Mutating a nanobody against an Aliivibrio DUF413 protein

The target is a DUF413 domain-containing protein from Aliivibrio: MRRSVRFYDDNNFPNGFIYHGFSVEEAAILDNYGLTMKGLLDGSLIPESDEEKSFLVGVKNEDKSISLFVQCWLKYYDKL

The starting nanobody, numbered sequentially rather than by an antibody scheme, is: QVQLQESGGGLVQAGGSLKLSCTASGLLSRINALGWFRQIARKKREFVASIIIGNGRTNYLDSVKGRFIISRDDAKNTLYLQMNSLKPEDTAVYYCAAPLVVLDVGDAESYNYWGQGTQVTVSS

Predicted starting complex, target first:
């Protein structure tokens, strides 16, 4: 999974993800990879690795067992 | 989740026009594209048209290009399909659909949410 510039969603999660029911690990995933995950899902980024391809399959099928990225992103969706 | 409801189907003569609507409701922040599919009995659902929400980019089935126009009203969360110069082979149940992931917009298996369908019948 490619790192990105920091992902912010201050409208939905004021002061960052850590204050809104995300663990330290989950918040770090969203902060460092959230823009990559968003771009993969909306089709603006082409997947470059097996991990990125697995992420797309995992979200498409709502399968949290695929990776921590899928778990974290589906949790983010559930809190929106 | 996301609920989709089609309307605007009916009976029309060949050469005529219909405008289909699809109203979306629920958790719409997870939707990045919308599509129209059609189905004749006992056949697979066929891609008709799609639109990417973020950039407005459209795709069409070759046989409907120039006759069908997909559009969207953001304020009403409504997807449209303007169908002109209708032919008897356009007769089908038309479905609105939305994917969780924008991968292959022409593949029905890429779509997670589906409406109930609206019948379009084009008489010769």
């Amino acid at each position: 999974m490619r790192r990105s510039v920091r992902f912010y969603d201050d409208n939905n999660f004021p002061n960052g993800f850590i204050y809104h029911g995300f663990s330290v690990e989950e918040a770090a995933i969203l902060d460092n990879y959230g823009l990559t995950m968003k771009g993969l899902l909306d089709g603006s980024l082409i997947p470059e690795s097996d991990e990125e391809k697995s992420f797309l399959v995992g979200v498409k099928n709502e399968d949290k067992s695929i990776s921590l990225f899928v778990q974290c992103w589906l949790k983010y969706y559930d809190k929106l | 989740q996301v609920q989709l409801q089609e309307s605007g189907g009916g009976l029309v003569q060949a050469g005529g026009s219909l405008k289909l609507s699809c109203t979306a409701s629920g958790l719409l922040s997870r939707i990045n594209a919308l599509g129209w599919f059609r189905q004749i009995a006992r056949k697979k659902r066929e891609f008709v048209a799609s639109i990417i929400i973020g950039n407005g980019r459209t795709n069409y089935l070759d046989s409907v290009k120039g006759r069908f126009i997909i559009s969207r009203d953001d304020a009403k969360n409504t997807l449209y399909l303007q169908m002109n110069s209708l032919k008897p082979e356009d007769t089908a149940v038309y479905y609105c659909a939305a994917p969780l992931v924008v991968l292959d917009v022409g593949d029905a298996e890429s779509y997670n949410y589906w409406g109930q369908g609206t019948q379009v019948t084009v008489s010769s």

All structures and binding outcomes here are computed predictions, and none has been measured.

What happens with Leu100Ile, at a position in the binder's CDR3 loop that rests against the target's Glu62? The variant scores far below the starting design, which remains the working design. No reliable complex is predicted. Isoleucine is as large and greasy as leucine but branches closer to the backbone, so shape probably matters here.

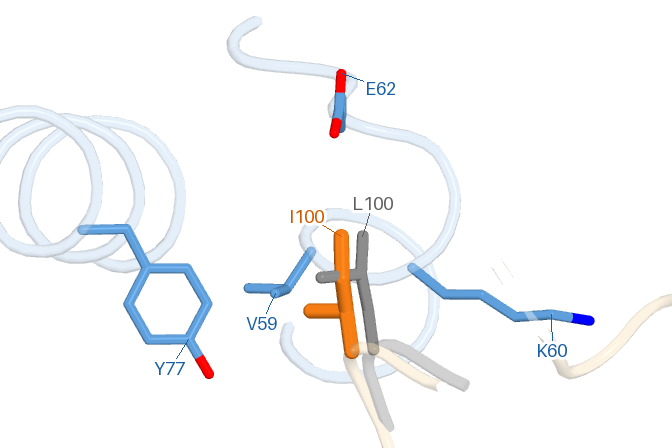
Leu100Ile is shown near target Val59, Lys60, Glu62 and Tyr77, with the old side chain gray, the new one orange and target residues blue. Only one of the repeated predictions is pictured each time, with dashes for its possible hydrogen bonds; the description keeps to bonds found in a majority of the models.

How does Asn32Ala/Arg57Asn fare, given that Asn32 in CDR1 touches the target's Asp42 and Arg57 in CDR2 has no lasting contact? It falls far below the working design, with no dependable placement on the target. Removing the polar amide beside Asp42 is a plausible cause, but the trial cannot separate the two mutations.

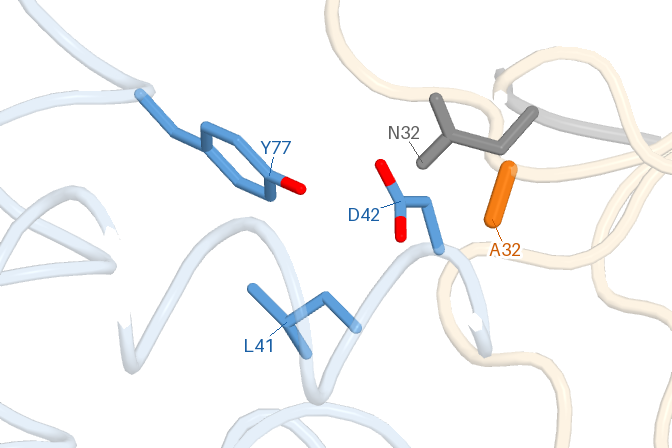
Asn32Ala is shown with target Leu41, Asp42 and Tyr77.

Next, what about Arg30Trp/Val101Ile? Arg30 in CDR1 lies against the target's Tyr77 and hydrogen-bonds to its backbone, while Val101 in CDR3 nestles among target Leu41, Leu56, Val59 and Lys60. The pair scores far below the working design, and the binding arrangement becomes uncertain. Isoleucine may overfill a snug hydrophobic pocket, or tryptophan may be too bulky for its site.

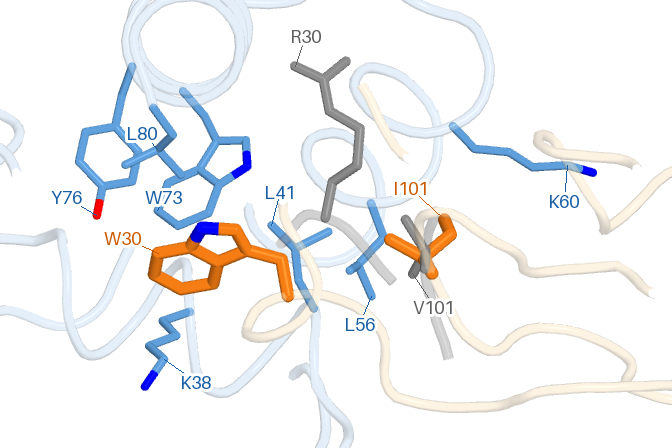
Val101Ile and Arg30Trp are shown with target residues including Leu41, Leu56, Lys60 and Trp73.

Where does Leu100Asn land, changing the binder's neighbor of target Glu62 to a polar residue? Far below the working design, without a trustworthy complex. Asparagine branches at the same point as leucine but is not hydrophobic. Together with the isoleucine result, this suggests that the site needs both leucine's shape and its nonpolar surface.

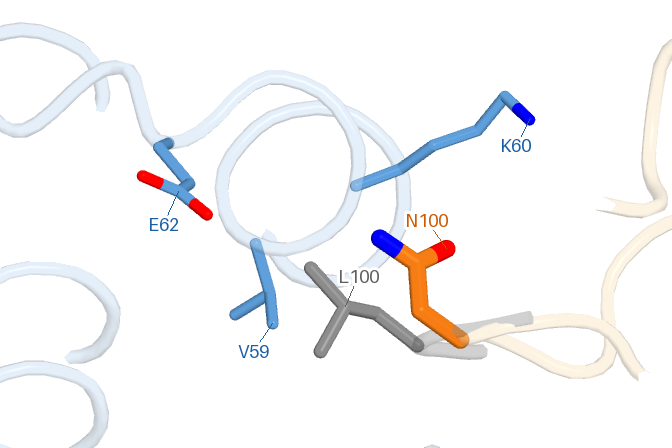
Leu100Asn is shown with target Val59, Lys60 and Glu62.

Does Ala33Leu/Asp107Asn matter, when neither the CDR1 alanine nor the CDR3 aspartate steadily touches the target? It scores about level with the working design and is not kept. The new residues also stay clear of the target, which may be why the added bulk and lost charge pass unnoticed.

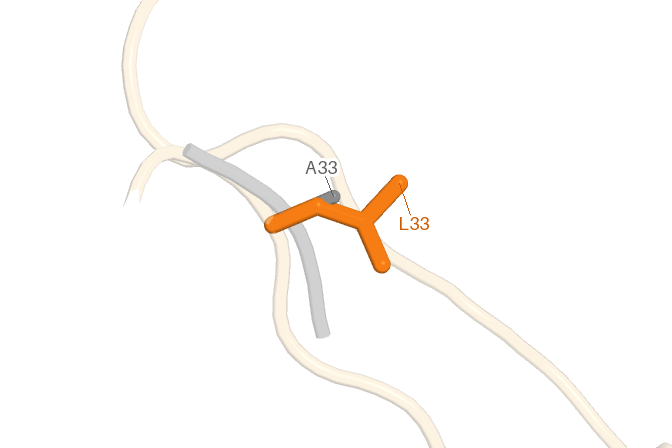
Ala33Leu is shown, with no target residue close enough to draw.

What of Leu27Thr/Gly54Val, in CDR1 and CDR2, where again neither old residue holds a contact? This pair scores above the working design and takes its place. Thr27 now meets the target's Leu80, Val54 lies against target Asp42, and the binder's Leu100 picks up target Tyr77. The short, branched side chains seem to broaden the interface, though neither can take the credit alone.

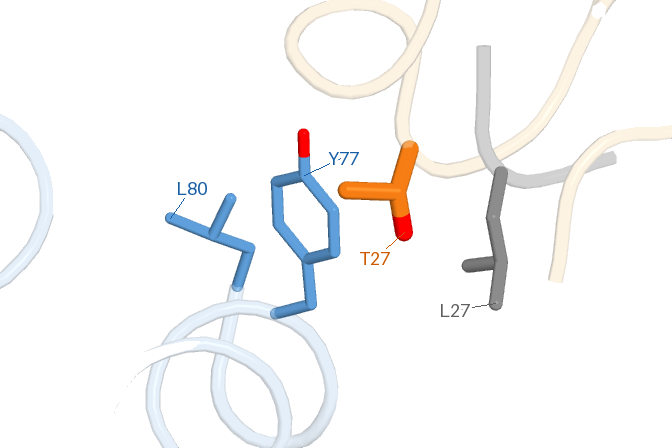
Leu27Thr is shown with target Tyr77 and Leu80.

What does Ile52Leu do to a CDR2 position that only grazes the target's Asp42? The result is below the working design, so isoleucine stays. Leucine makes no steady contact. So faint a lost touch hardly explains the drop, and isoleucine may also help support the loop.

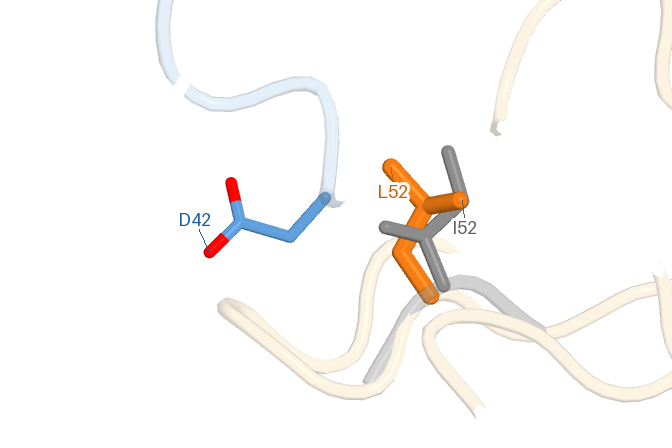
Ile52Leu is shown with target Asp42.

And Gly56Ser, at a CDR2 glycine with no regular partner on the target? It scores much the same as the working design and is set aside. Serine finds no partner either, and the loop apparently has room for it.

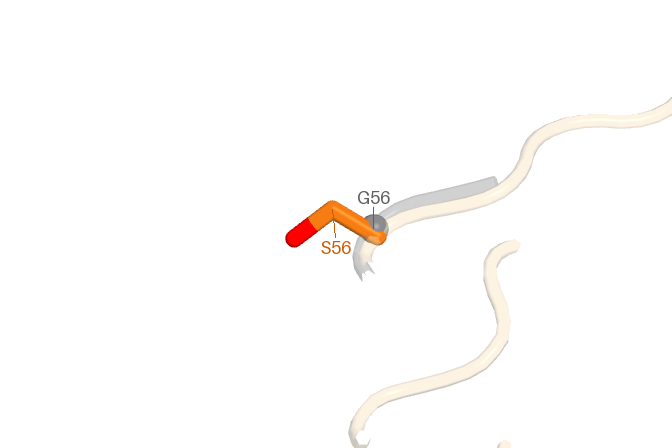
Gly56Ser is shown, with no target residue within drawing range.

Now consider Val102 in CDR3, which forms a backbone-to-backbone hydrogen bond with the target's Leu41 and leans on target Asp42 and Gly43. What follows from Val102Asn? The variant drops far below the working design, and no convincing complex emerges. Asparagine could make the same backbone bond in principle, so valine's compact, branched side chain probably helps hold the backbone in place.

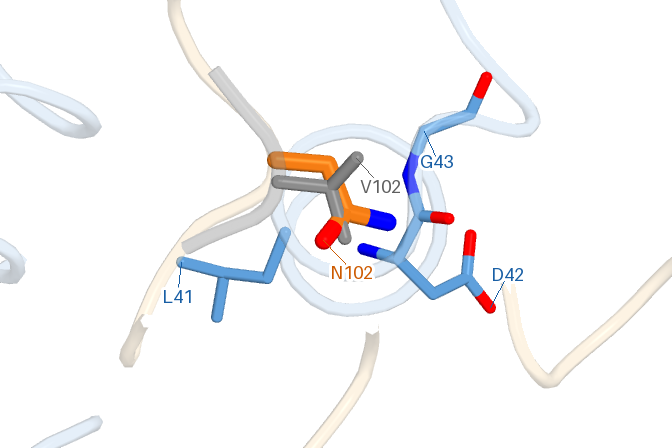
Val102Asn is shown with target Leu41, Asp42 and Gly43.

By now the binder's Arg30 has a salt bridge to target Asp78 as well as its packing and hydrogen bond with Tyr77. What comes of Arg30Gly? It scores above the working design and is carried forward. The salt bridge and packing disappear, but Gly30 hydrogen-bonds to Tyr77 through its own backbone. The binder's Tyr113 gains contact with Tyr77, while Val102 loses target Gly43. Removing the long side chain may let the nanobody settle better around Tyr77, and an exposed salt bridge often contributes little.

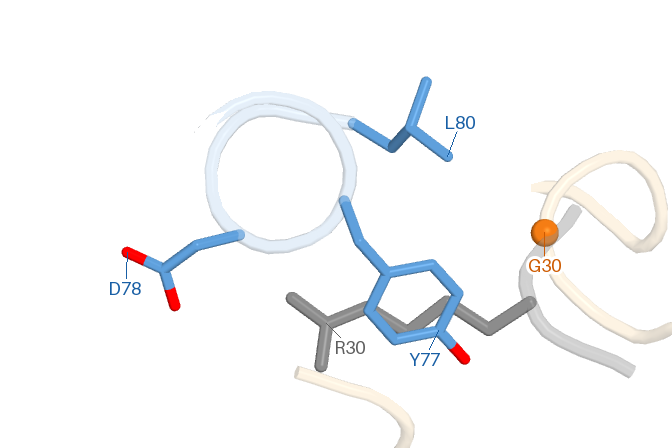
Arg30Gly is shown with target Tyr77, Asp78 and Leu80.

How about Asn32Arg/Val101Leu, which alters a binder residue touching target Asp42 and the one seated among Leu41, Leu56, Val59 and Lys60? This combination ends up far below the working design, with no settled position on the target. Arginine might pair with aspartate, but both replacements are larger, and either could crowd the interface.

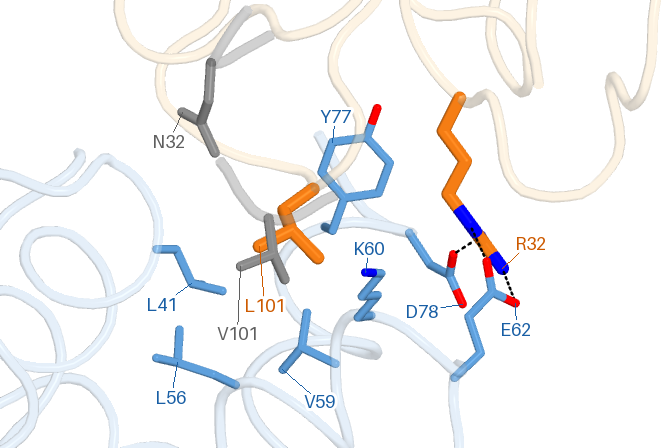
Val101Leu and Asn32Arg are shown with target residues including Leu41, Leu56, Val59 and Lys60.

Asn112 in CDR3 hydrogen-bonds to the backbone of the target's Lys60, so what does Asn112Trp bring? It scores far below the working design and yields no reliable complex. A large, rigid ring probably cannot reproduce the small amide's bond in the space available.

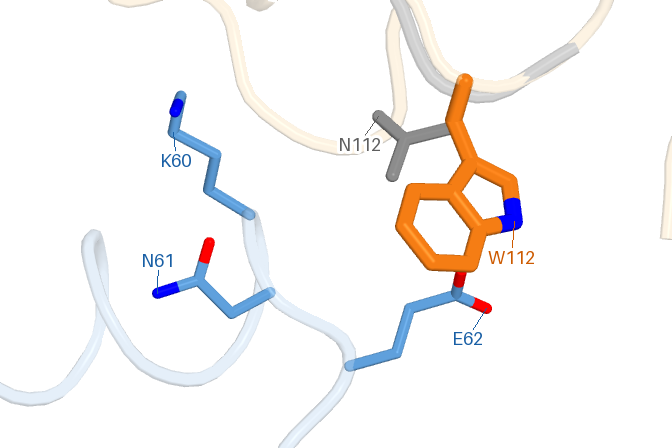
Asn112Trp, overlaid on the earlier design's pose, is shown with target Lys60, Asn61 and Glu62.

What about Leu100Tyr/Leu103Gly in CDR3, with Leu100 now touching target Val59, Glu62 and Tyr77, and Leu103 touching target Lys60? The pair comes in far below the working design, its placement unresolved. Tyrosine may be too large for a site that seems selective for leucine, but glycine also removes packing and may loosen the loop.

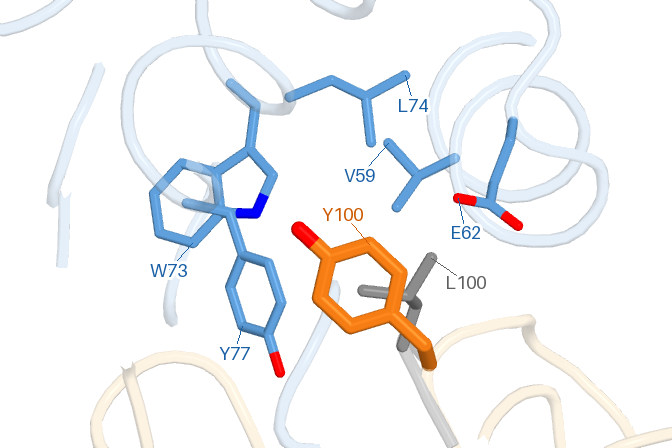
Leu100Tyr, overlaid on the earlier design's pose, is shown with target Val59, Glu62, Trp73, Leu74 and Tyr77.

What is the effect of Arg57Lys, at a CDR2 residue that still makes no steady contact? It scores on a par with the working design and is not adopted. Lysine keeps the charge and likewise stays off the target. Elsewhere, the binder's Ser29 gains a hydrogen bond to target Asn12 and Gly30 loses its bond to Tyr77, changes that may offset each other.

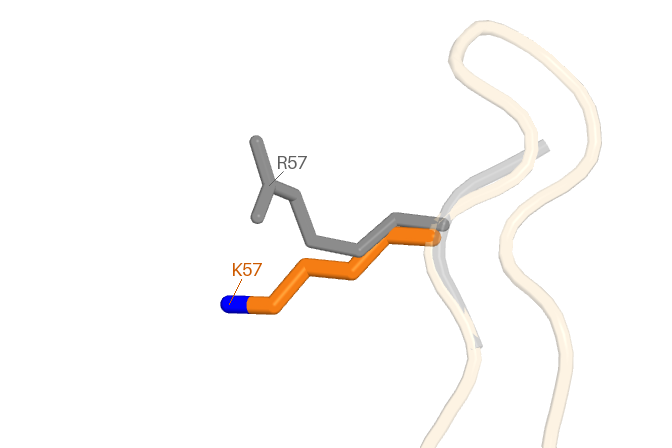
Arg57Lys is shown, with no target residue near enough to include.

Pro99, early in CDR3, has no lasting contact either. How does Pro99Ala turn out? It scores far above the working design and replaces it. Ala99 itself stays off the target, but the binder's Asn32 gains target Leu41, Val102 regains Gly43, and Asn112 adds a hydrogen bond to Glu62. Gly30 gives up its bond to Tyr77. Proline's ring restricts the backbone, so removing it may let the neighboring contact residues seat more comfortably.

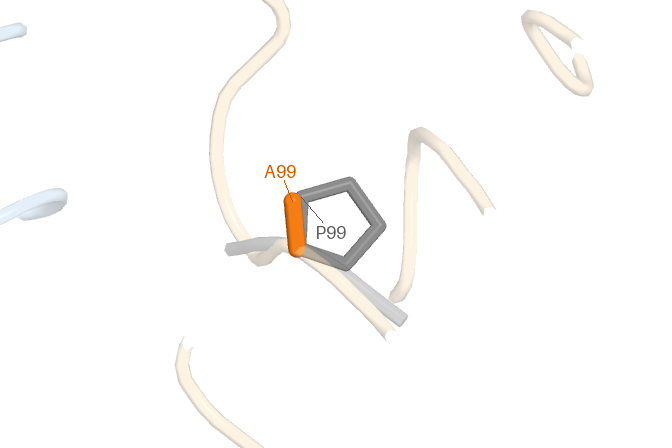
Pro99Ala is shown, with no target residue close enough to appear.

What happens with Asn32Thr/Val102Leu, when Asn32 touches target Leu41 and Asp42, and Val102 bonds to Leu41's backbone while resting on Asp42 and Gly43? The variant scores far below the working design and is dropped. Thr32 retains both contacts, and Leu102 loses only Gly43. The binder's Val54 leaves Asp42, while Leu103 and Glu109 gain contacts with target Lys60, and Tyr113 with Glu62. The larger leucine may shift the fit, but these contacts do not explain so large a fall, and the threonine could contribute.

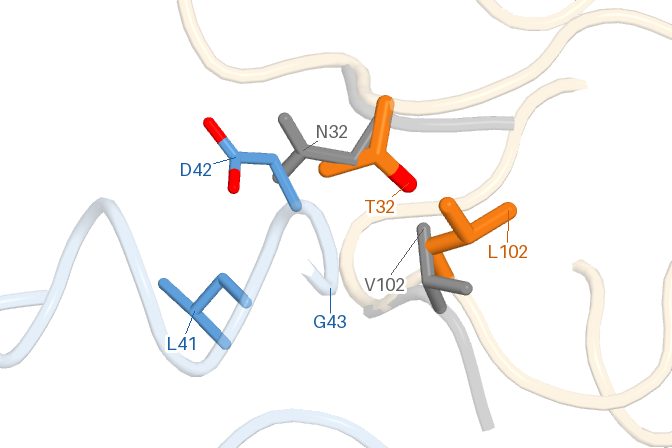
Val102Leu and Asn32Thr are shown with target Leu41, Asp42 and Gly43.

The best design overall carries Leu27Thr/Arg30Gly/Gly54Val/Pro99Ala and scores far above the start, with a confidently predicted interface: QVQLQESGGGLVQAGGSLKLSCTASGTLSGINALGWFRQIARKKREFVASIIIVNGRTNYLDSVKGRFIISRDDAKNTLYLQMNSLKPEDTAVYYCAAALVVLDVGDAESYNYWGQGTQVTVSS

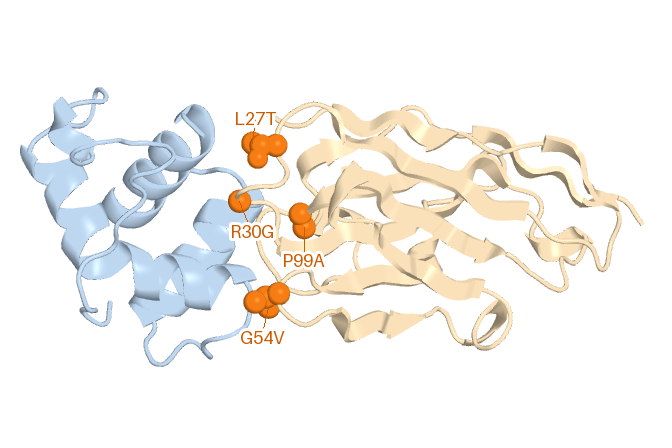
The final complex is shown with the target pale blue, the binder pale orange and side chains that differ from the start as orange spheres.

So what does this target want? The predictions favor a closely fitted, hydrophobic CDR3. Leu100 covers target Val59, Glu62 and Tyr77; Val101 sits among Leu41, Leu56, Val59 and Lys60; Val102 bonds to Leu41's backbone; and Leu103 reaches Leu56. Small amides suit binder positions 112, bonding to target Lys60 and Glu62, and 32, beside Leu41 and Asp42, although Asn32, Val101 and Leu103 are only tested in paired mutations.

Around this core, the models favor alanine over proline at binder position 99, glycine over arginine at 30, and isoleucine over leucine at 52. Thr27 and Val54, favored as a pair, reach target Leu80 and Asp42, while the binder's Ile31 and Tyr113 rest on Tyr77. The predictions argue against asparagine at 100 or 102, extra bulk in the core, and assuming that leucine and isoleucine are interchangeable.